The binder covered a stretch of strands and neighbouring loops on a type II toxin-antitoxin system PemK/MazF family toxin from Anaerolineae. This surface mixed hydrophobic patches with exposed backbone and several arginines.

Target sequence: MGLLKRGWVVLASYPFTDLTAVRRRPALVVPASDRPGDDCILAFITSRTEKVGATDLLLDVADPDFAAMGLRVSSVVRCGKLMTLSHRLLVGRIGYLSDQPMKQVNTRLRVALEL

Starting minibinder, 76 residues: MKRRSFSEWLARNPEVGRRYYELLDRNYARLERLHEKYGESDREKFWRLSDENAERAAKEMDALMALADELEERAA

A model of the two together, with the target as the first chain:
């Protein structure tokens, strides 16, 4: 049960250069869990919703699927802002995206990567 | 008409809203306690307990979503 699954929303610790403390932030697990090594590819999730671009996906608190995501407020998946992190930086799973929003993530990833 | 703010949405469904916040707070608090207790000292046990916590939280959220769906259908 330690394998990451595509579509999980996880809580990740990553450095915050302006402060002396590590910040915990939500992120979306993008690839299938069948990767070699200790790394995972995550899409950045932010609660800053004032701009939603063509490669972004809004996760709205009013959506019926929102409760499964484990998020506190409406948030944005930045599909153009991918990061590779060690599994050691993941604090745990807080939720997941269902198949429908994951299909929208796929579309935005293709746009962001020009595929 | 403007979209409801997050607090307005939850206020219109007070039982669902209260449970939503309680589940989030409980789940995050459980993760923080597991991380504090085992995160450095026993990383393997931490991940095992974190996986168990995630399964429990997912079931609790599924139940809350079912309740929310029922209330929405009645209101229609």
């Amino acid at each position: 049960m330690g394998l990451l699954k595509r579509g999980w929303v996880v809580l990740a610790s990553y450095p915050f250069t302006d402060l002396t403390a590590v910040r915990r932030r939500p992120a979306l697990v993008v690839p299938a869990s069948d990767r070699p090594g200790d790394d995972c590819i995550l899409a950045f999730i932010t609660s800053r919703t004032e701009k939603v671009g063509a490669t972004d996906l809004l996760l709205d608190v009013a959506d019926p699927d929102f409760a499964a995501m484990g998020l506190r407020v409406s948030s944005v998946v930045r599909c153009g802002k991918l990061m590779t992190l060690s599994h050691r930086l993941l604090v745990g799973r807080i939720g997941y995206l269902s198949d429908q929003p994951m299909k929208q993530v796929n579309t935005r990833l293709r746009v962001a990567l020009e595929l | 008409m403007k979209r409801r703010s997050f607090s307005e949405w939850l206020a219109r469904n007070p039982e669902v809203g209260r449970r939503y916040y309680e589940l989030l707070d409980r789940n995050y608090a459980r993760l923080e306690r597991l991380h504090e207790k085992y995160g450095e000292s026993d990383r393997e046990k931490f991940w095992r307990l974190s996986d168990e916590n995630a399964e429990r939280a997912a079931k609790e959220m599924d139940a809350l979503m079912a309740l929310a769906d029922e209330l929405e259908e009645r209101a229609a």

The binder's first helix met a target loop around Val61, its second ran past Gly70 and Arg72 toward the strands, and its third lay along Leu90 to Arg93. All structures and outcomes here were computed, and none was confirmed by experiment. Each mutant was built from and compared with the reference, the best design so far, and its mutations were carried forward only where stated.

## Arg3 to Lys

Arg3, in the binder's opening loop, formed a salt bridge with the target's Asp60. With lysine there, the binder was predicted to hold the target about as firmly. Lys3 found no steady partner, suggesting that the bridge had contributed little.

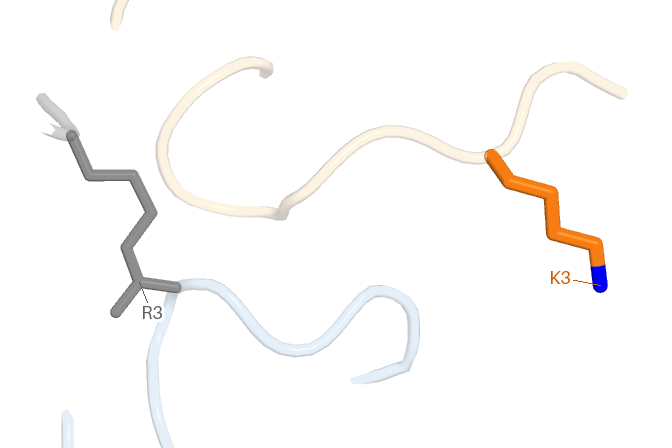
Arg3 to Lys, overlaid with the old side chain gray and the new orange; target residues, blue elsewhere, are too distant to appear. Dashes in these pictures mark polar contacts in a single prediction; the text counts only contacts that most of the models share.

## Ala58 to Asp

Ala58, on the binder's third helix, had no stable contact with the target. In the aspartate mutant, predicted recognition was better, and it became the reference. Asp58 formed a salt bridge with the target's Arg93, which lost its bridge to the binder's Glu55. Position 58 probably placed a negative charge more favorably, although contacts elsewhere also shifted.

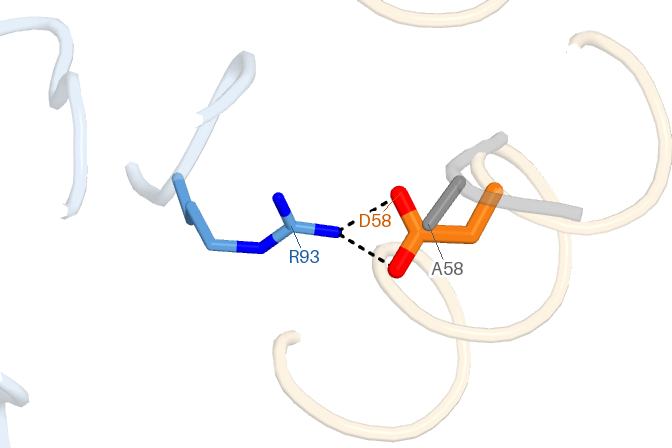
Ala58 to Asp, with the target's Arg93.

## Arg4 to Tyr

The binder's loop residue Arg4 only grazed the target's Pro64. Next to the reference, the tyrosine mutant was predicted to bind about equally well. The ring also just brushed Pro64, apparently too peripheral to matter.

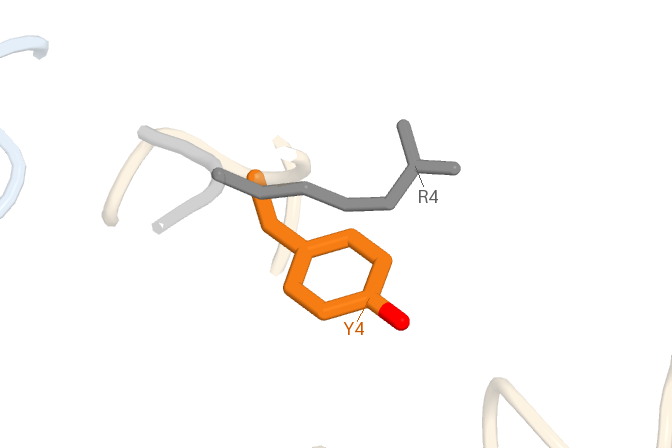
Arg4 to Tyr, with no target residue near enough to draw.

## Ala54 to Val

Ala54, on the third helix, hydrogen-bonded through its backbone to the target's Arg93. Valine was computed to reduce affinity sharply. No reliable bound arrangement emerged, but a branched side chain may have crowded a spot where the helix approached the target closely.

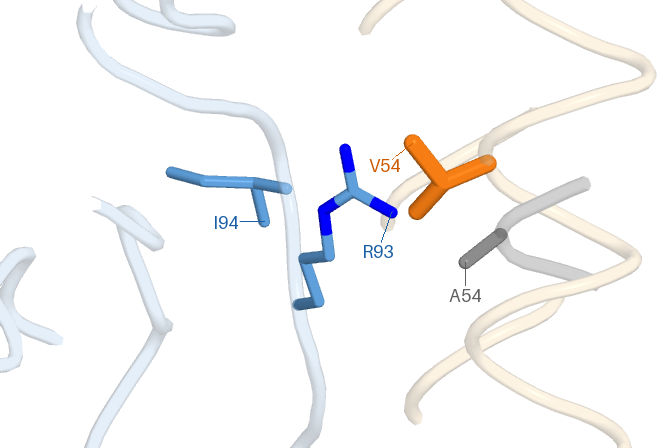
Ala54 to Val, with the target's Arg93 and Ile94.

## Ser7 to Trp and Tyr20 to Trp

Ser7, on the first helix, lay against the target's Val61, their backbones hydrogen-bonded. Tyr20, on the second, touched the target's Ala67 and bonded to the Leu71 backbone. With tryptophan at both, predicted binding got worse. The binder's placement became uncertain; either bulky ring might have been responsible.

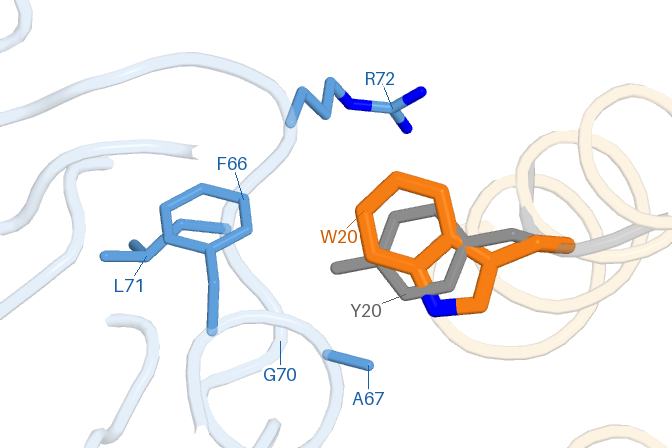
Tyr20 to Trp, with the target's Phe66, Ala67 and Gly70 to Arg72.

## Ala54 to Glu

This mutation again replaced the alanine whose backbone bonded to the target's Arg93. With glutamate, the binder was predicted to hold the target less firmly. It could not be placed with confidence. Despite a charge complementary to arginine, glutamate, like valine, probably needed more room than the site offered.

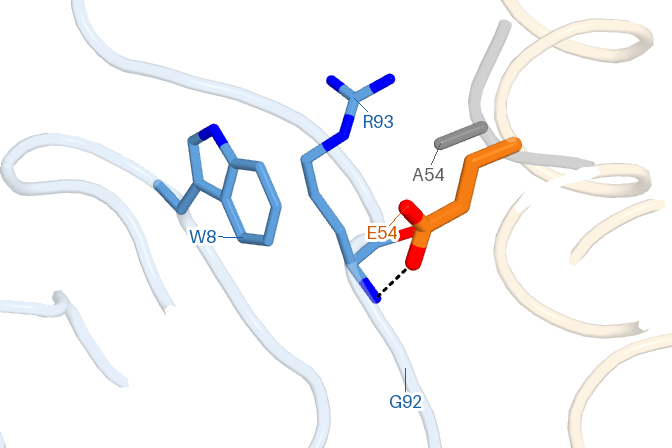
Ala54 to Glu, with the target's Trp8, Gly92 and Arg93.

## Tyr28 to Val

Tyr28, on the second helix, rested against the target's Leu11 and Ile94 and hydrogen-bonded to the Gly70 backbone. In the valine mutant, predicted recognition was essentially intact. Val28 kept only the Leu11 contact, so neither the ring nor its hydrogen bond seemed essential.

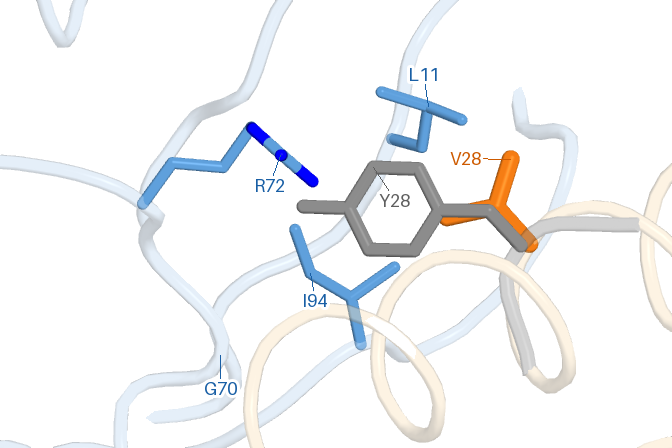
Tyr28 to Val, with the target's Leu11, Gly70, Arg72 and Ile94.

## Met61 to Ile

Met61, on the third helix, lightly touched the target's Ala67. Compared with the reference, the isoleucine mutant was expected to bind about as well. Ile61 sat more snugly against Ala67, but either hydrophobic side chain apparently sufficed.

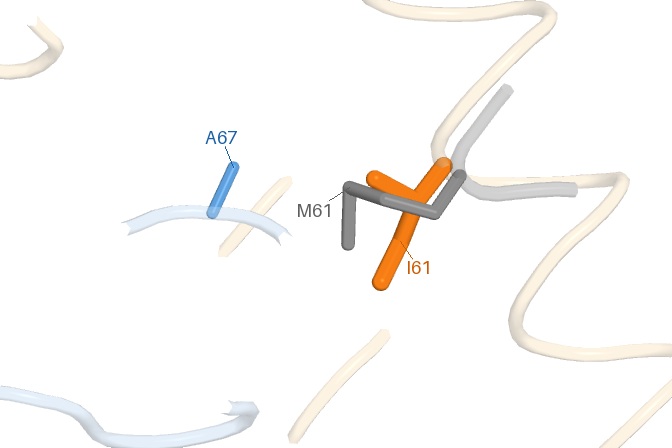
Met61 to Ile, with the target's Ala67.

## Leu24 to Gln and Arg43 to Asp

Leu24, on the second helix, covered the target's Gly70 and Arg72. Arg43, on the third, hydrogen-bonded to the target's His87 backbone and lay against Arg88 despite their like charges. Together, the mutations were computed to reduce affinity. The modelled complex was too uncertain to read. Losing leucine's packing or arginine's contacts may have outweighed any relief of repulsion.

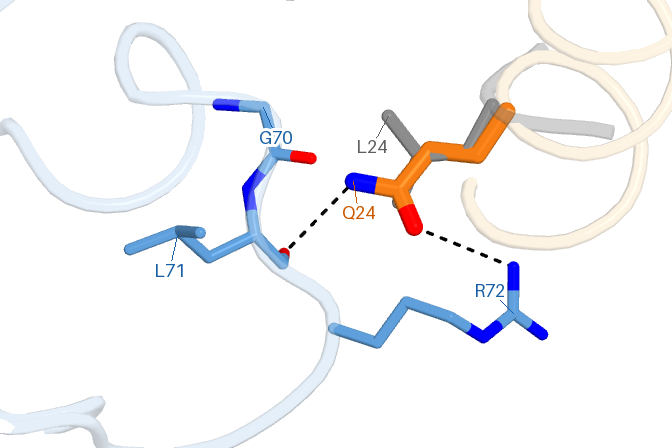
Leu24 to Gln, with the target's Gly70, Leu71 and Arg72.

## Asp58 to Glu

The binder's Asp58 paired with the target's Arg93. When it was lengthened to glutamate, predicted binding got worse. The salt bridge survived and the binder's Trp47 regained contact with the target's Gly92, but Ala54 lost its backbone bond to Arg93. The extra methylene may have held that arginine in a poorer position.

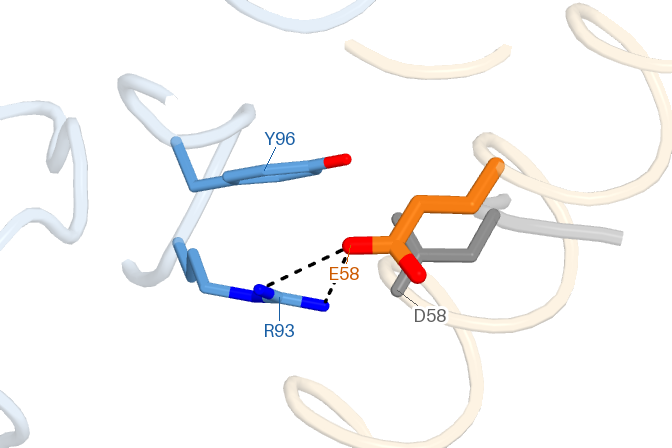
Asp58 to Glu, with the target's Arg93 and Tyr96.

## Ser5 to Ile

Ser5, in the opening loop, leaned on the target's Ala62. With isoleucine, the binder was predicted to hold on about as firmly. The same contact persisted, and the added hydrophobic bulk seemed to gain nothing.

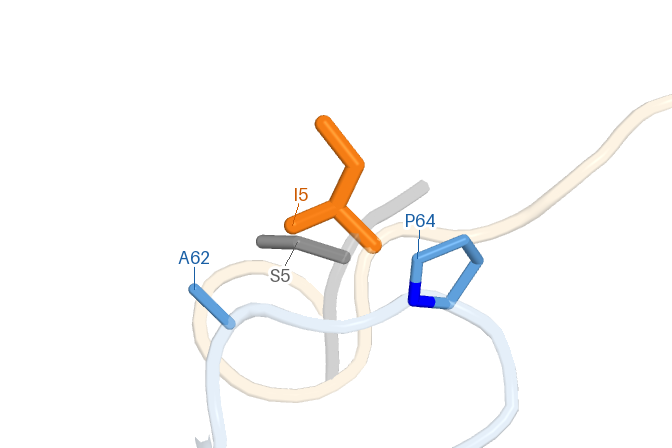
Ser5 to Ile, with the target's Ala62 and Pro64.

## Tyr20 to Met and Tyr28 to Phe

These second-helix tyrosines hydrogen-bonded to the target's backbone at Leu71 and Gly70, respectively, besides making hydrophobic contacts. In the double mutant, predicted recognition was far poorer. No dependable binding geometry remained, and both hydroxyls were gone. Since valine had been tolerated at position 28, suspicion fell on losing Tyr20, though neither mutation was tested alone.

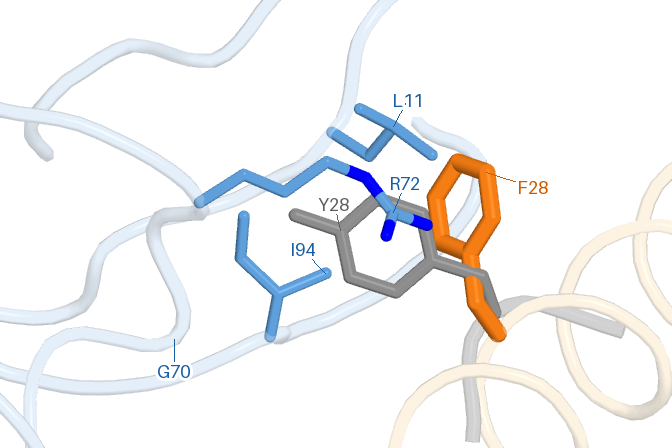
Tyr28 to Phe, overlaid on the reference complex, with the target's Leu11, Gly70, Arg72 and Ile94.

## Leu24 to Glu

Here the binder's Leu24, lying over the target's Gly70 and Arg72, changed alone. Next to the reference, the glutamate mutant was predicted to bind far worse. Its position on the target was unresolved. Burying a charge against backbone is costly even near an arginine, and a need for nonpolar packing would also fit the earlier glutamine mutant.

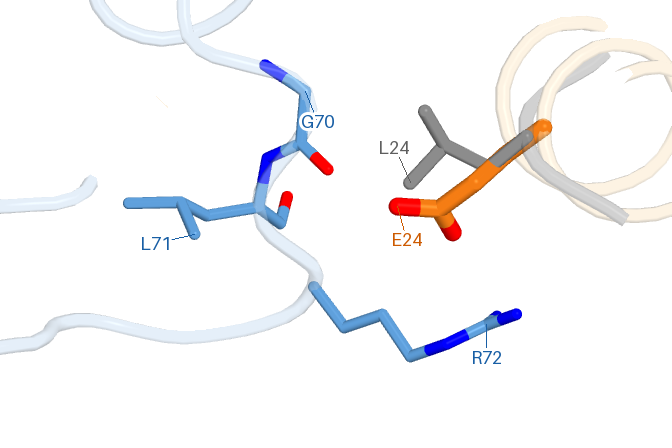
Leu24 to Glu, overlaid on the reference complex, with the target's Gly70, Leu71 and Arg72.

## Asn27 to His and His35 to Tyr

On the second helix, Asn27 skimmed the target's Arg93 and Ile94, while His35 touched its Val91 and hydrogen-bonded to its Arg88 backbone. The pair was computed to enhance affinity greatly, and this mutant became the reference.

His27 bonded to the Arg93 backbone and pressed against Ile94. Tyr35 kept the Arg88 bond while spreading across the target's Arg24, Leu90 and Val91. Farther away, the binder's Arg3 and Met61 gained contacts with the target's Pro64 and Ala67, respectively. The larger side chains probably filled the interface more completely, but neither could be credited separately.

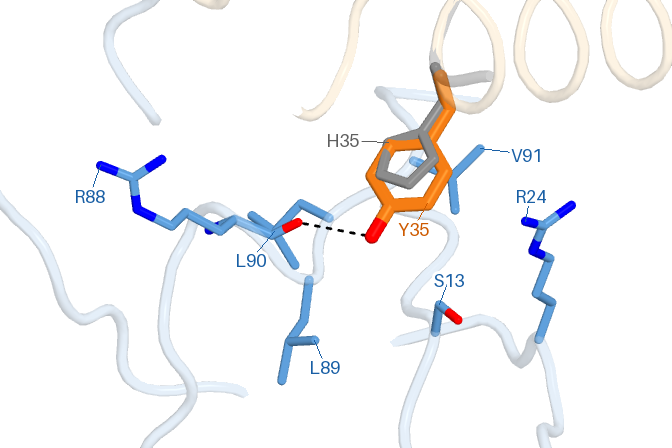
His35 to Tyr, with the target's Ser13, Arg24 and Arg88 to Val91.

## Asp58 to His

The binder's Asp58 still bridged to the target's Arg93. When it came to histidine, predicted binding got far worse. His58 settled against the target's Gly95 and Tyr96, while Arg93 paired with the binder's Asp51 and Glu55 and lost its bond to Ala54. As with glutamate, salt bridges alone seemed insufficient without the original geometry.

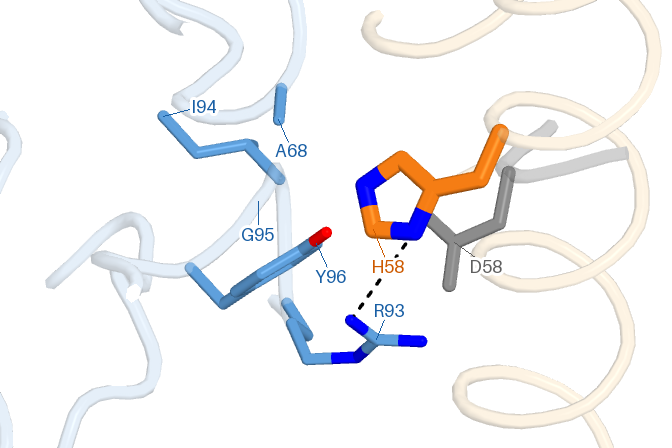
Asp58 to His, with the target's Ala68 and Arg93 to Tyr96.

## Ala57 to His

Ala57, on the third helix, made no consistent target contact. With histidine, the binder was predicted to hold the target more firmly, and this became the reference. His57 only brushed the target's Ile94, so the contacts did not explain the gain.

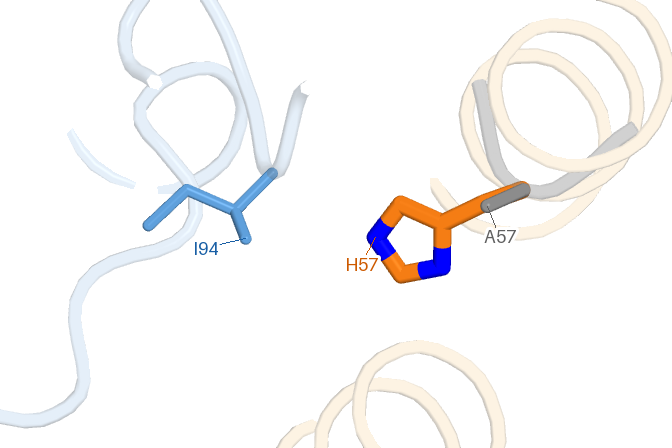
Ala57 to His, with the target's Ile94.

## Ser5 to Ala

The binder's Ser5 still rested on the target's Ala62. In the alanine mutant, predicted recognition was about the same. Ala5 kept that contact, suggesting, as isoleucine had, that the hydroxyl was dispensable.

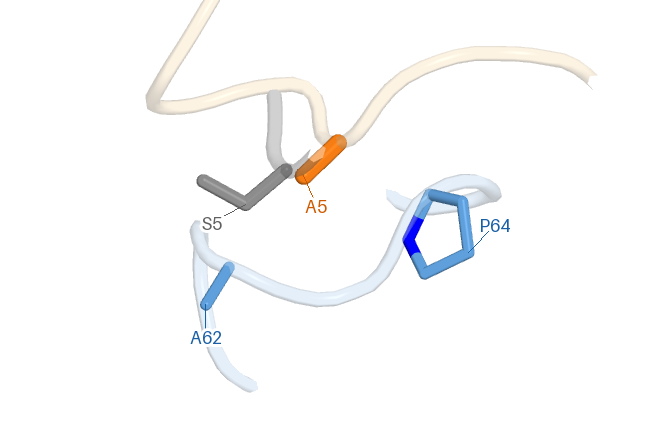
Ser5 to Ala, with the target's Ala62 and Pro64.

## The final design

The best design carried Asn27 to His, His35 to Tyr, Ala57 to His and Ala58 to Asp. It was predicted to bind far better than the start, with a confidently modelled interface.

Final sequence: MKRRSFSEWLARNPEVGRRYYELLDRHYARLERLYEKYGESDREKFWRLSDENAERHDKEMDALMALADELEERAA

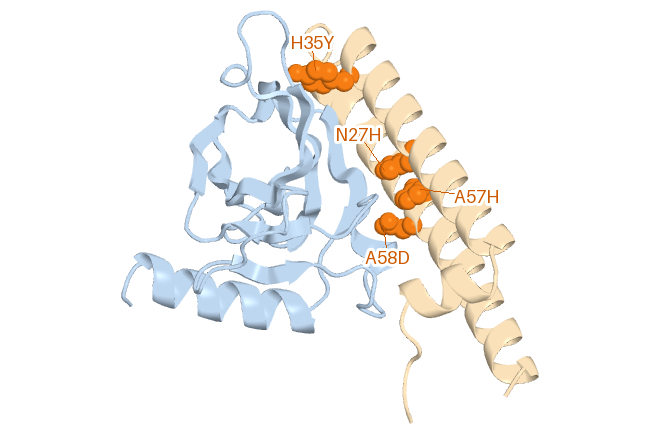
The final complex, with the target pale blue, the binder pale orange and the mutated side chains as orange spheres.

The predictions favored a binder fitted closely around the target's Arg93, with a short acidic side chain at position 58 and a small alanine at 54. On the second helix, they favored nonpolar Leu24, probably Tyr20, and His27 with Tyr35, rings that combined packing with hydrogen bonds to target backbone. Histidine at 57 helped for unclear reasons, while binder positions 3, 4, 5, 28 and 61 tolerated the single mutations tried. The changes to avoid were added bulk at 54, a negative charge and perhaps any polar group at 24, and glutamate or histidine in place of Asp58.